An arginine on a helix of the target, a bacterial polymerase beta nucleotidyltransferase domain-containing protein, stood at one side of the site explored here. Beside it lay strands that mixed hydrophobic side chains with polar and acidic ones. The binder was a nanobody, numbered straight along its chain instead of by an antibody convention.

Target sequence: MRRFGLEENDIQAICSVFARHPQVDQAILYGSRAKGDYKNGSDIDLTLLGSEDLTLKALYRIMDDIDDLLLPYTFDLSIFQHISDPDVIDHIRRVGVVFYEKGEVVPEPA

Starting nanobody: QVQLQESGGGLVQAGGSLRLSCAASGNTSIIFTMGWYRQAPGKEREFVAAINRDGSTKYADSVKGRFTISRDNAKNTVYLQMNSLKPEDTAVYYCASNYGLYWGQGTQVTVSS

Folding the sequences together gives this model.
């Protein structure tokens, strides 16, 4: 089963990284995968929402943990509160969908 | 897309009370937290209160014990009950969701001495 052009097991692996970082409250998917016009090589565009403990240092640790998954995707991760480009902010507001939410029950893979 | 609409602002004498409302519409399933910020003339916008999807709350120290945030999930509405109002509470109050992902237009609260 695929969501956003991604295998469900891959989605669960990515979400498990976020779950190990309690400062992340949500990850919002945007860009082509959120719109549904992605191609096989399209980036996974994610912006993270959280409290003051969600710092740039925390983001780099999260990126390292995602890299360790060895998935065949290119990720573009950001902290939403650090984005200054109004066109990017507007795009996220228009097309953003929840990819991960803290405390949400995720079904185990079959 | 989420739209936030505030109501309930106005003029009140010091010691009085007001209740602000914020109704959310559109893609409300994206909303994780809702809250209130305020901005007085010549000052930066500051956090007032927030309520998460699970009902947990957070308050700025300046309003603890005087303000109460609550949520009606069936109406996608959050309320700010403001008691014991002070002139220092005078500001435009903005509803926001998800740490500022979406903002309302703001409602004026004026507390006269």
């Amino acid at each position: 089963m695929r969501r956003f052009g991604l295998e469900e097991n891959d989605i669960q692996a990515i979400c498990s990284v976020f779950a190990r970082h309690p400062q992340v409250d949500q990850a919002i998917l945007y860009g082509s995968r959120a719109k549904g016009d992605y191609k096989n090589g399209s980036d996974i565009d994610l912006t993270l929402l959280g409290s003051e403990d969600l710092t740039l240092k925390a983001l780099y640790r999260i990126m390292d943990d995602i890299d360790d998954l060895l998935l065949p995707y290119t990720f573009d991760l950001s902290i939403f509160q650090h984005i200054s480009d109004p066109d990017v902010i507007d795009h996220i507001r228009r097309v953003g969908v929840v990819f991960y939410e803290k405390g949400e029950v995720v079904p185990e893979p079959a | 897309q989420v739209q936030l609409q505030e109501s309930g602002g106005g003029l009140v004498q010091a010691g009085g009370s007001l209740r602000l409302s914020c109704a959310a519409s559109g893609n409300t399933s994206i909303i994780f937290t809702m809250g209130w910020y305020r901005q007085a003339p010549g000052k930066e916008r500051e956090f007032v209160a927030a309520i998460n999807r699970d009902g947990s709350t957070k308050y700025a120290d300046s309003v603890k014990g005087r303000f109460t945030i609550s949520r009606d999930n069936a109406k996608n509405t959050v309320y700010l009950q403001m008691n014991s109002l002070k002139p220092e509470d005078t500001a435009v109050y903005y509803c926001a969701s998800n740490y500022g992902l979406y903002w309302g237009q703001g409602t004026q609260v004026t507390v006269s001495s």

Every structure and binding outcome described here was computed from modelled interfaces, and none was measured. Each candidate carried mutations chosen by a script and was compared with the template, the best design up to that point. Mutations always refer to the nanobody.

The first candidate combined S29G in CDR1 with Y99V in CDR3. S29 had only grazed target V98, whereas Y99 had hydrogen-bonded to target D25 and rested against D25, L49, G50 and Q81. The calculation strongly disfavored the pair. No reliable binding mode emerged, so there were no new contacts to read. Valine has neither the reach of tyrosine nor its hydroxyl, making Y99V the likelier cause, although glycine may also have loosened CDR1.

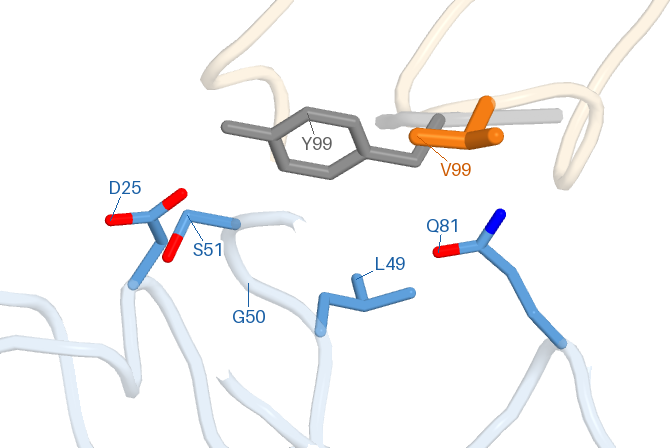
Y99V beside target D25, L49, G50, S51 and Q81, with the old side chain in gray, the new one in orange and target residues in blue. Here and below, any dashes link polar atoms that lie close in one sampled model; only those that persist from model to model count as bonds in the text.

Next came N27V and F32Y, both in CDR1. N27 had brushed target G96, and F32 had lain against target D25, Q26 and E101. Predicted binding was essentially unchanged, and the template stayed. V27 made no lasting contact, Y32 kept the same neighbors, and binder L101 picked up packing against target R93. The ring apparently did the work at position 32, since the added hydroxyl found no hydrogen bond.

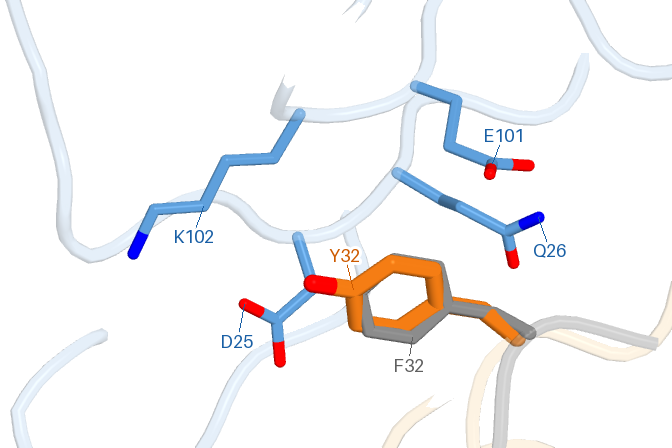
F32Y with target D25, Q26, E101 and K102.

N98T and G100Q altered CDR3, where N98 had hydrogen-bonded to target Q26 and the backbone of G100 to target R93. This candidate was expected to be a much weaker binder, and it could not be placed on the target with confidence. Threonine branches close to the backbone, while glutamine adds bulk where there had been no side chain. Either could have distorted this short loop.

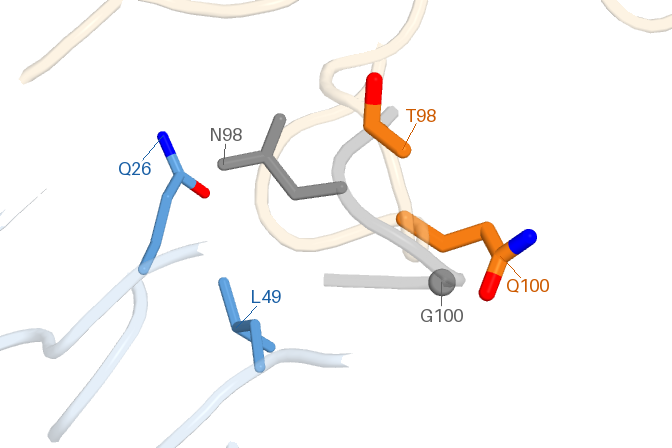
G100Q and N98T near target Q26 and L49.

G100P was then paired with Y102F. Both original residues had engaged target R93, G100 through its backbone and Y102 by packing against the arginine and hydrogen-bonding to its backbone. The variant was predicted to bind far more weakly. Its position on the target was uncertain, but proline restricts the backbone and phenylalanine lacks a hydroxyl, so both could plausibly have disturbed the hold on R93.

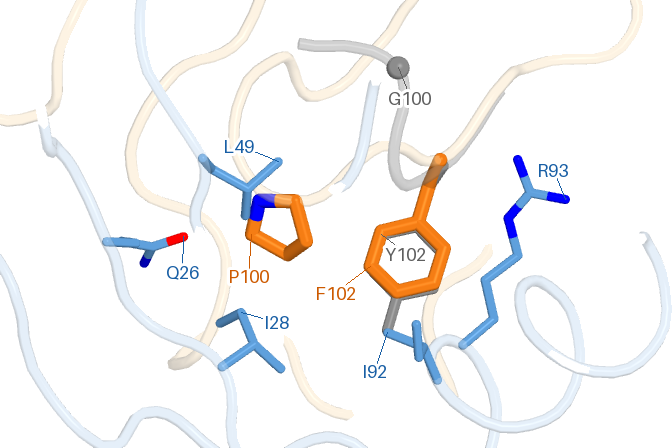
G100P and Y102F laid onto the template's pose, with target Q26, I28, L49, I92 and R93.

Another candidate carried N98D and L101I. N98 had supplied a hydrogen bond to target Q26, while L101 had leaned on target F80 and bonded through its backbone to R93. These conservative-looking mutations were heavily disfavored by the calculation, and no dependable complex resulted. Aspartate may have been unwelcome near the target's acidic D25, and isoleucine's earlier branch point may have fitted F80 poorly.

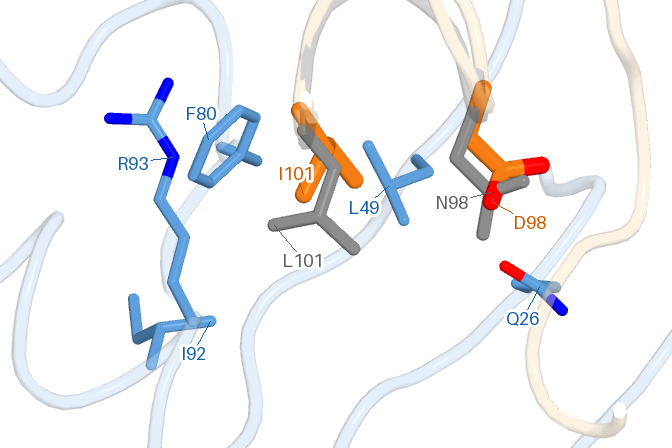
L101I and N98D laid onto the template's pose, with target Q26, L49, F80, I92 and R93.

R53H and Y99H put histidine in two places. R53, in CDR2, had formed a salt bridge with target E101, and Y99 had spanned the patch from target D25 to Q81. A weaker binder was expected here. The model offered no settled arrangement, but histidine is shorter than either original and mostly uncharged at neutral pH, so it probably replaced neither interaction well.

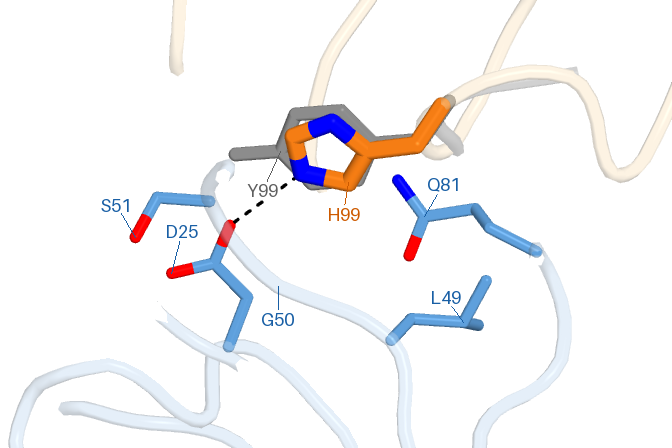
Y99H with target D25, L49, G50, S51 and Q81.

G100P returned alongside L101Y, changing neighbors whose backbones had both bonded to target R93, with L101 also touching target F80. The pair was predicted to bind much more weakly and had no trustworthy placement. A stiffened backbone next to a larger, more polar side chain may have been too much for the loop to accommodate.

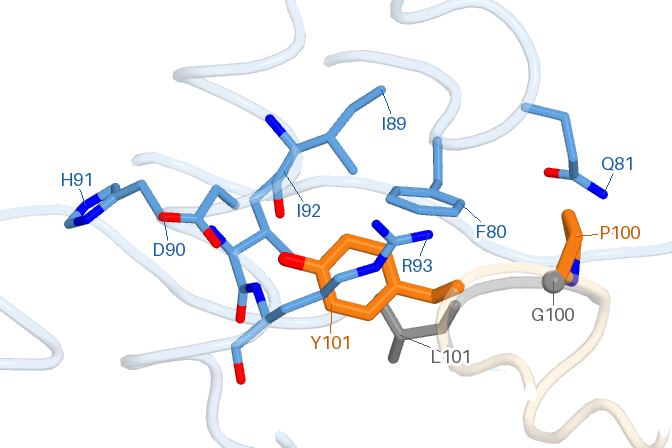
L101Y and G100P laid onto the template's pose, with target F80, Q81, I89, D90, H91, I92 and R93.

Y99H was next combined with G100L, replacing the tyrosine bonded to target D25 and the glycine bonded to target R93. The calculation disfavored this by a wide margin, leaving the binding mode unresolved. The drop exceeded that of the earlier Y99H candidate, which hinted that leucine at position 100 was costly, though the differing partner mutations prevented a clean comparison.

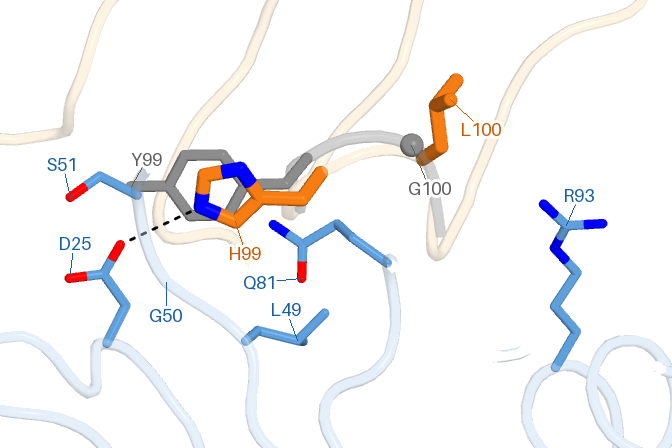
Y99H and G100L with target D25, L49, G50, S51, Q81 and R93.

Y99T and G100Y in effect moved the tyrosine one step along CDR3, from its seat on target D25, L49, G50 and Q81 to the glycine position by R93. The result was expected to be a far weaker binder, and no convincing complex was found. Adjacent side chains often point in different directions, so the relocated ring probably could not cover what threonine left bare.

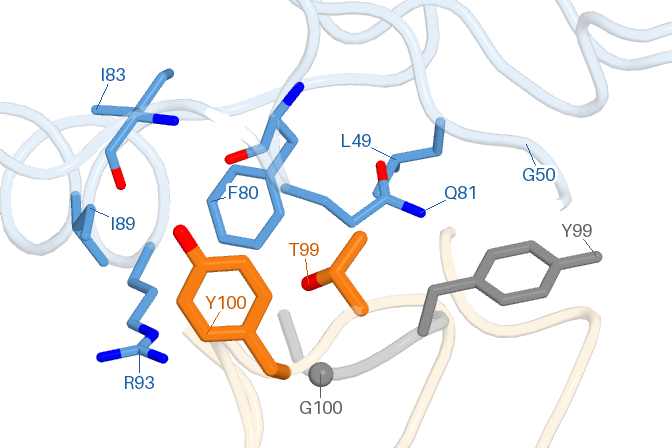
Y99T and G100Y laid onto the template's pose, with target L49, G50, F80, Q81, I83, I89 and R93.

With L101F and Y102F, phenylalanine replaced both the leucine against target F80 and the tyrosine against target R93. This candidate was predicted to bind more weakly. Its contacts could not be assigned with confidence. Keeping both positions hydrophobic was apparently not enough, perhaps because the shape of leucine or the hydroxyl of tyrosine mattered.

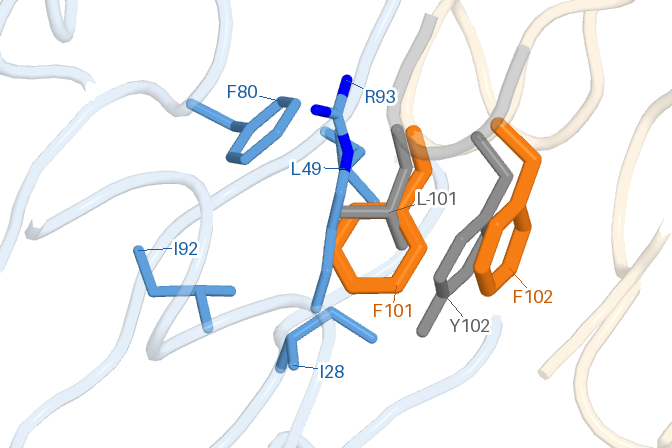
L101F and Y102F with target I28, L49, F80, I92 and R93.

I30F in CDR1 came with N98A in CDR3. I30 had nestled against target I28 and V98 and made a backbone hydrogen bond to Q26, the residue to which N98 also bonded. The calculation favored this candidate, and it became the template. F30 lay across target I28, G96 and V98, while A98 lightly touched L49 and F80. Binder S29 now made the backbone bond to Q26 and packed against V98, and binder Q1 gained a bond to the backbone of target G96. G100 lost its bond to R93. The broad ring probably covered the hydrophobic strand surface better, and the small alanine may have let the loops resettle, but neither mutation was tested alone.

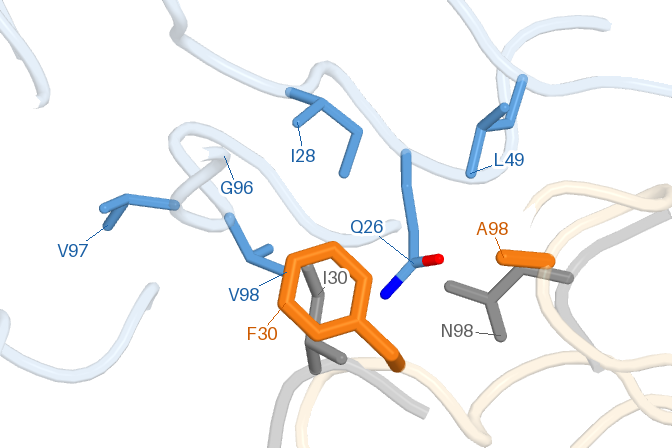
I30F and N98A with target Q26, I28, L49, G96, V97 and V98.

On this template, F32Y was tried with A98L. F32 had still rested on target D25, Q26 and E101, and A98 had just reached L49 and F80. The pair was expected to be a much weaker binder, and the model could not position it reliably. Because F32Y had appeared harmless on the starting design, suspicion fell on leucine crowding the space at position 98.

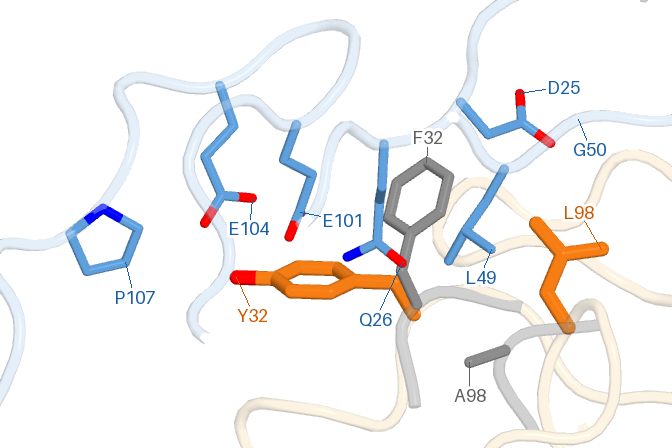
F32Y and A98L laid onto the template's pose, with target D25, Q26, L49, G50, E101, E104 and P107.

N52T and K58N changed CDR2. N52 had skimmed target D25, while K58 had packed against target S51 and formed a salt bridge with target E52. The candidate was predicted to bind more tightly and was carried forward as the template. T52 still only skimmed D25, N58 made faint contact with S51, and the salt bridge was gone. Binder Q1 regained a hydrogen bond to the backbone of target R93. The local contacts did not explain the gain, though they suggested that this salt bridge was dispensable.

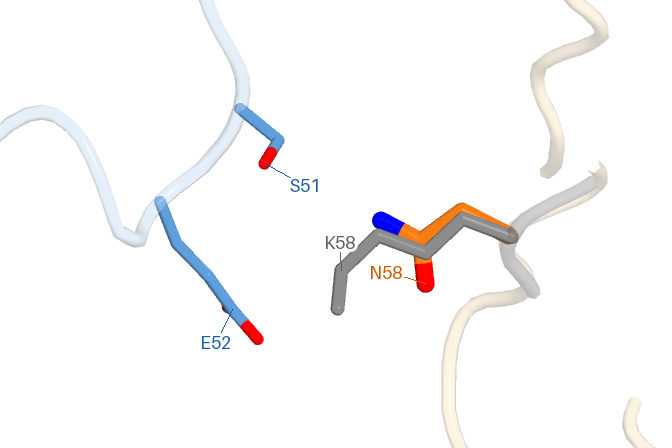
K58N with target S51 and E52.

F32Y was then joined by G100Y. F32 had kept its place on target D25, Q26 and E101, while G100 by now had only grazed F80 and R93. The calculation strongly disfavored the combination, and no credible binding mode remained. G100Y was the likelier cause, since a residue with little contact can still be needed for its small size or backbone freedom.

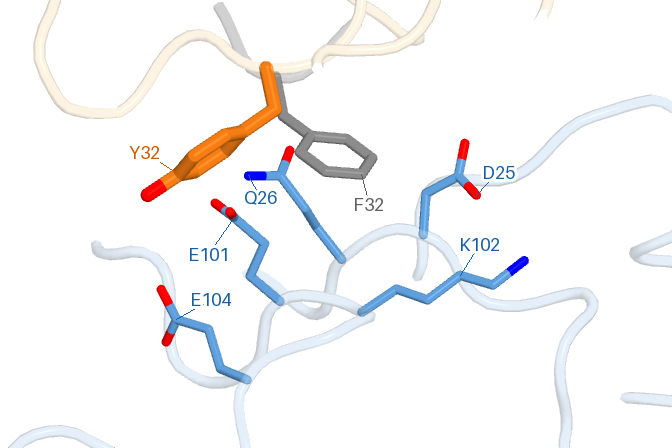
F32Y laid onto the template's pose, with target D25, Q26, E101, K102 and E104.

T52L and Y102E replaced a threonine in slight contact with target D25 and the tyrosine that packed against and bonded to target R93. This variant was predicted to bind far more weakly, and its placement was unresolved. Glutamate might seem a natural partner for arginine, but it could not supply the flat ring that had lain against R93. Leucine beside the acidic D25 may also have contributed.

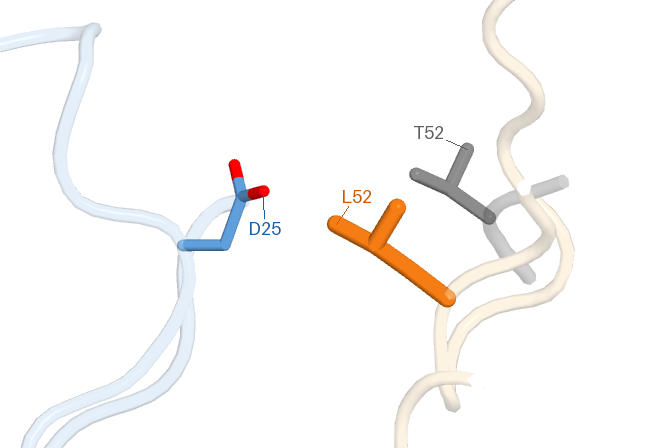
T52L next to target D25.

F30Y and G100A each added very little, a hydroxyl to the ring lying on target I28, G96 and V98, and a methyl to the glycine near target F80 and R93. A much weaker binder was expected, with no dependable pose to inspect. The hydroxyl may have been buried without a partner, or even alanine may have been too much at position 100.

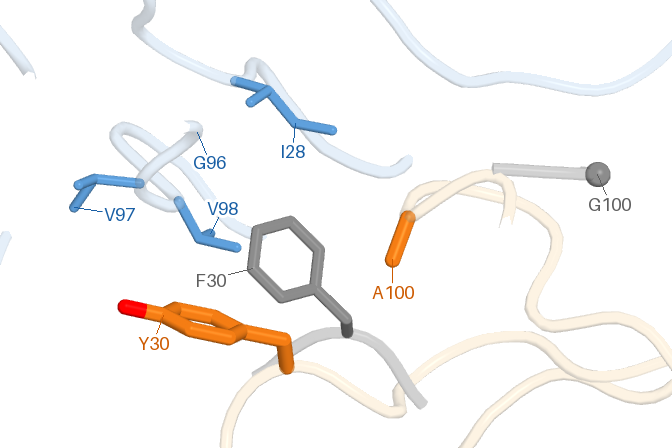
F30Y and G100A laid onto the template's pose, with target I28, G96, V97 and V98.

The best design overall carried I30F, N52T, K58N and N98A. It was predicted to bind far more tightly than the starting nanobody, although its modelled interface was only moderately confident.

Final nanobody: QVQLQESGGGLVQAGGSLRLSCAASGNTSFIFTMGWYRQAPGKEREFVAAITRDGSTNYADSVKGRFTISRDNAKNTVYLQMNSLKPEDTAVYYCASAYGLYWGQGTQVTVSS

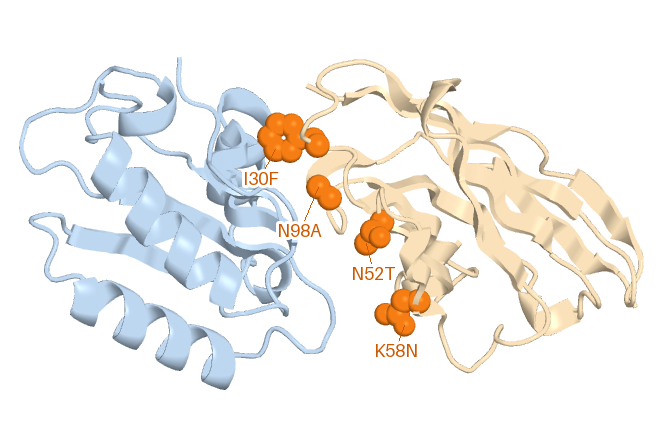
The whole final complex, with the target in pale blue, the binder in pale orange and the side chains that differ from the start as orange spheres.

The predictions favored a binder that covered the target's hydrophobic patches with well-fitted side chains and hydrogen-bonded around their edges. In CDR1, this meant phenylalanine at position 30 over target I28, G96 and V98, the backbone of S29 bonded to Q26, and an aromatic ring at position 32 against D25, Q26 and E101. In CDR3, it meant tyrosine at 99 bonded to target D25 and lying along L49, G50, S51 and Q81, leucine at 101 against F80, I92 and R93, and tyrosine at 102 on R93. Binder Q1 bonded to the target backbone at R93 and G96, and binder R53 supplied a positive charge for target E101. Alanine at 98, threonine at 52 and asparagine at 58 completed the favored design while making little contact.

The calculation disfavored every candidate that replaced binder Y99, G100, L101 or Y102, as well as those with threonine, aspartate or leucine at 98, histidine at 53, leucine at 52 or tyrosine at 30. Because mutations always came in pairs, the individual blame remained an inference. The pattern was most consistent at position 100, where the predictions favored keeping glycine even after its hydrogen bond had gone.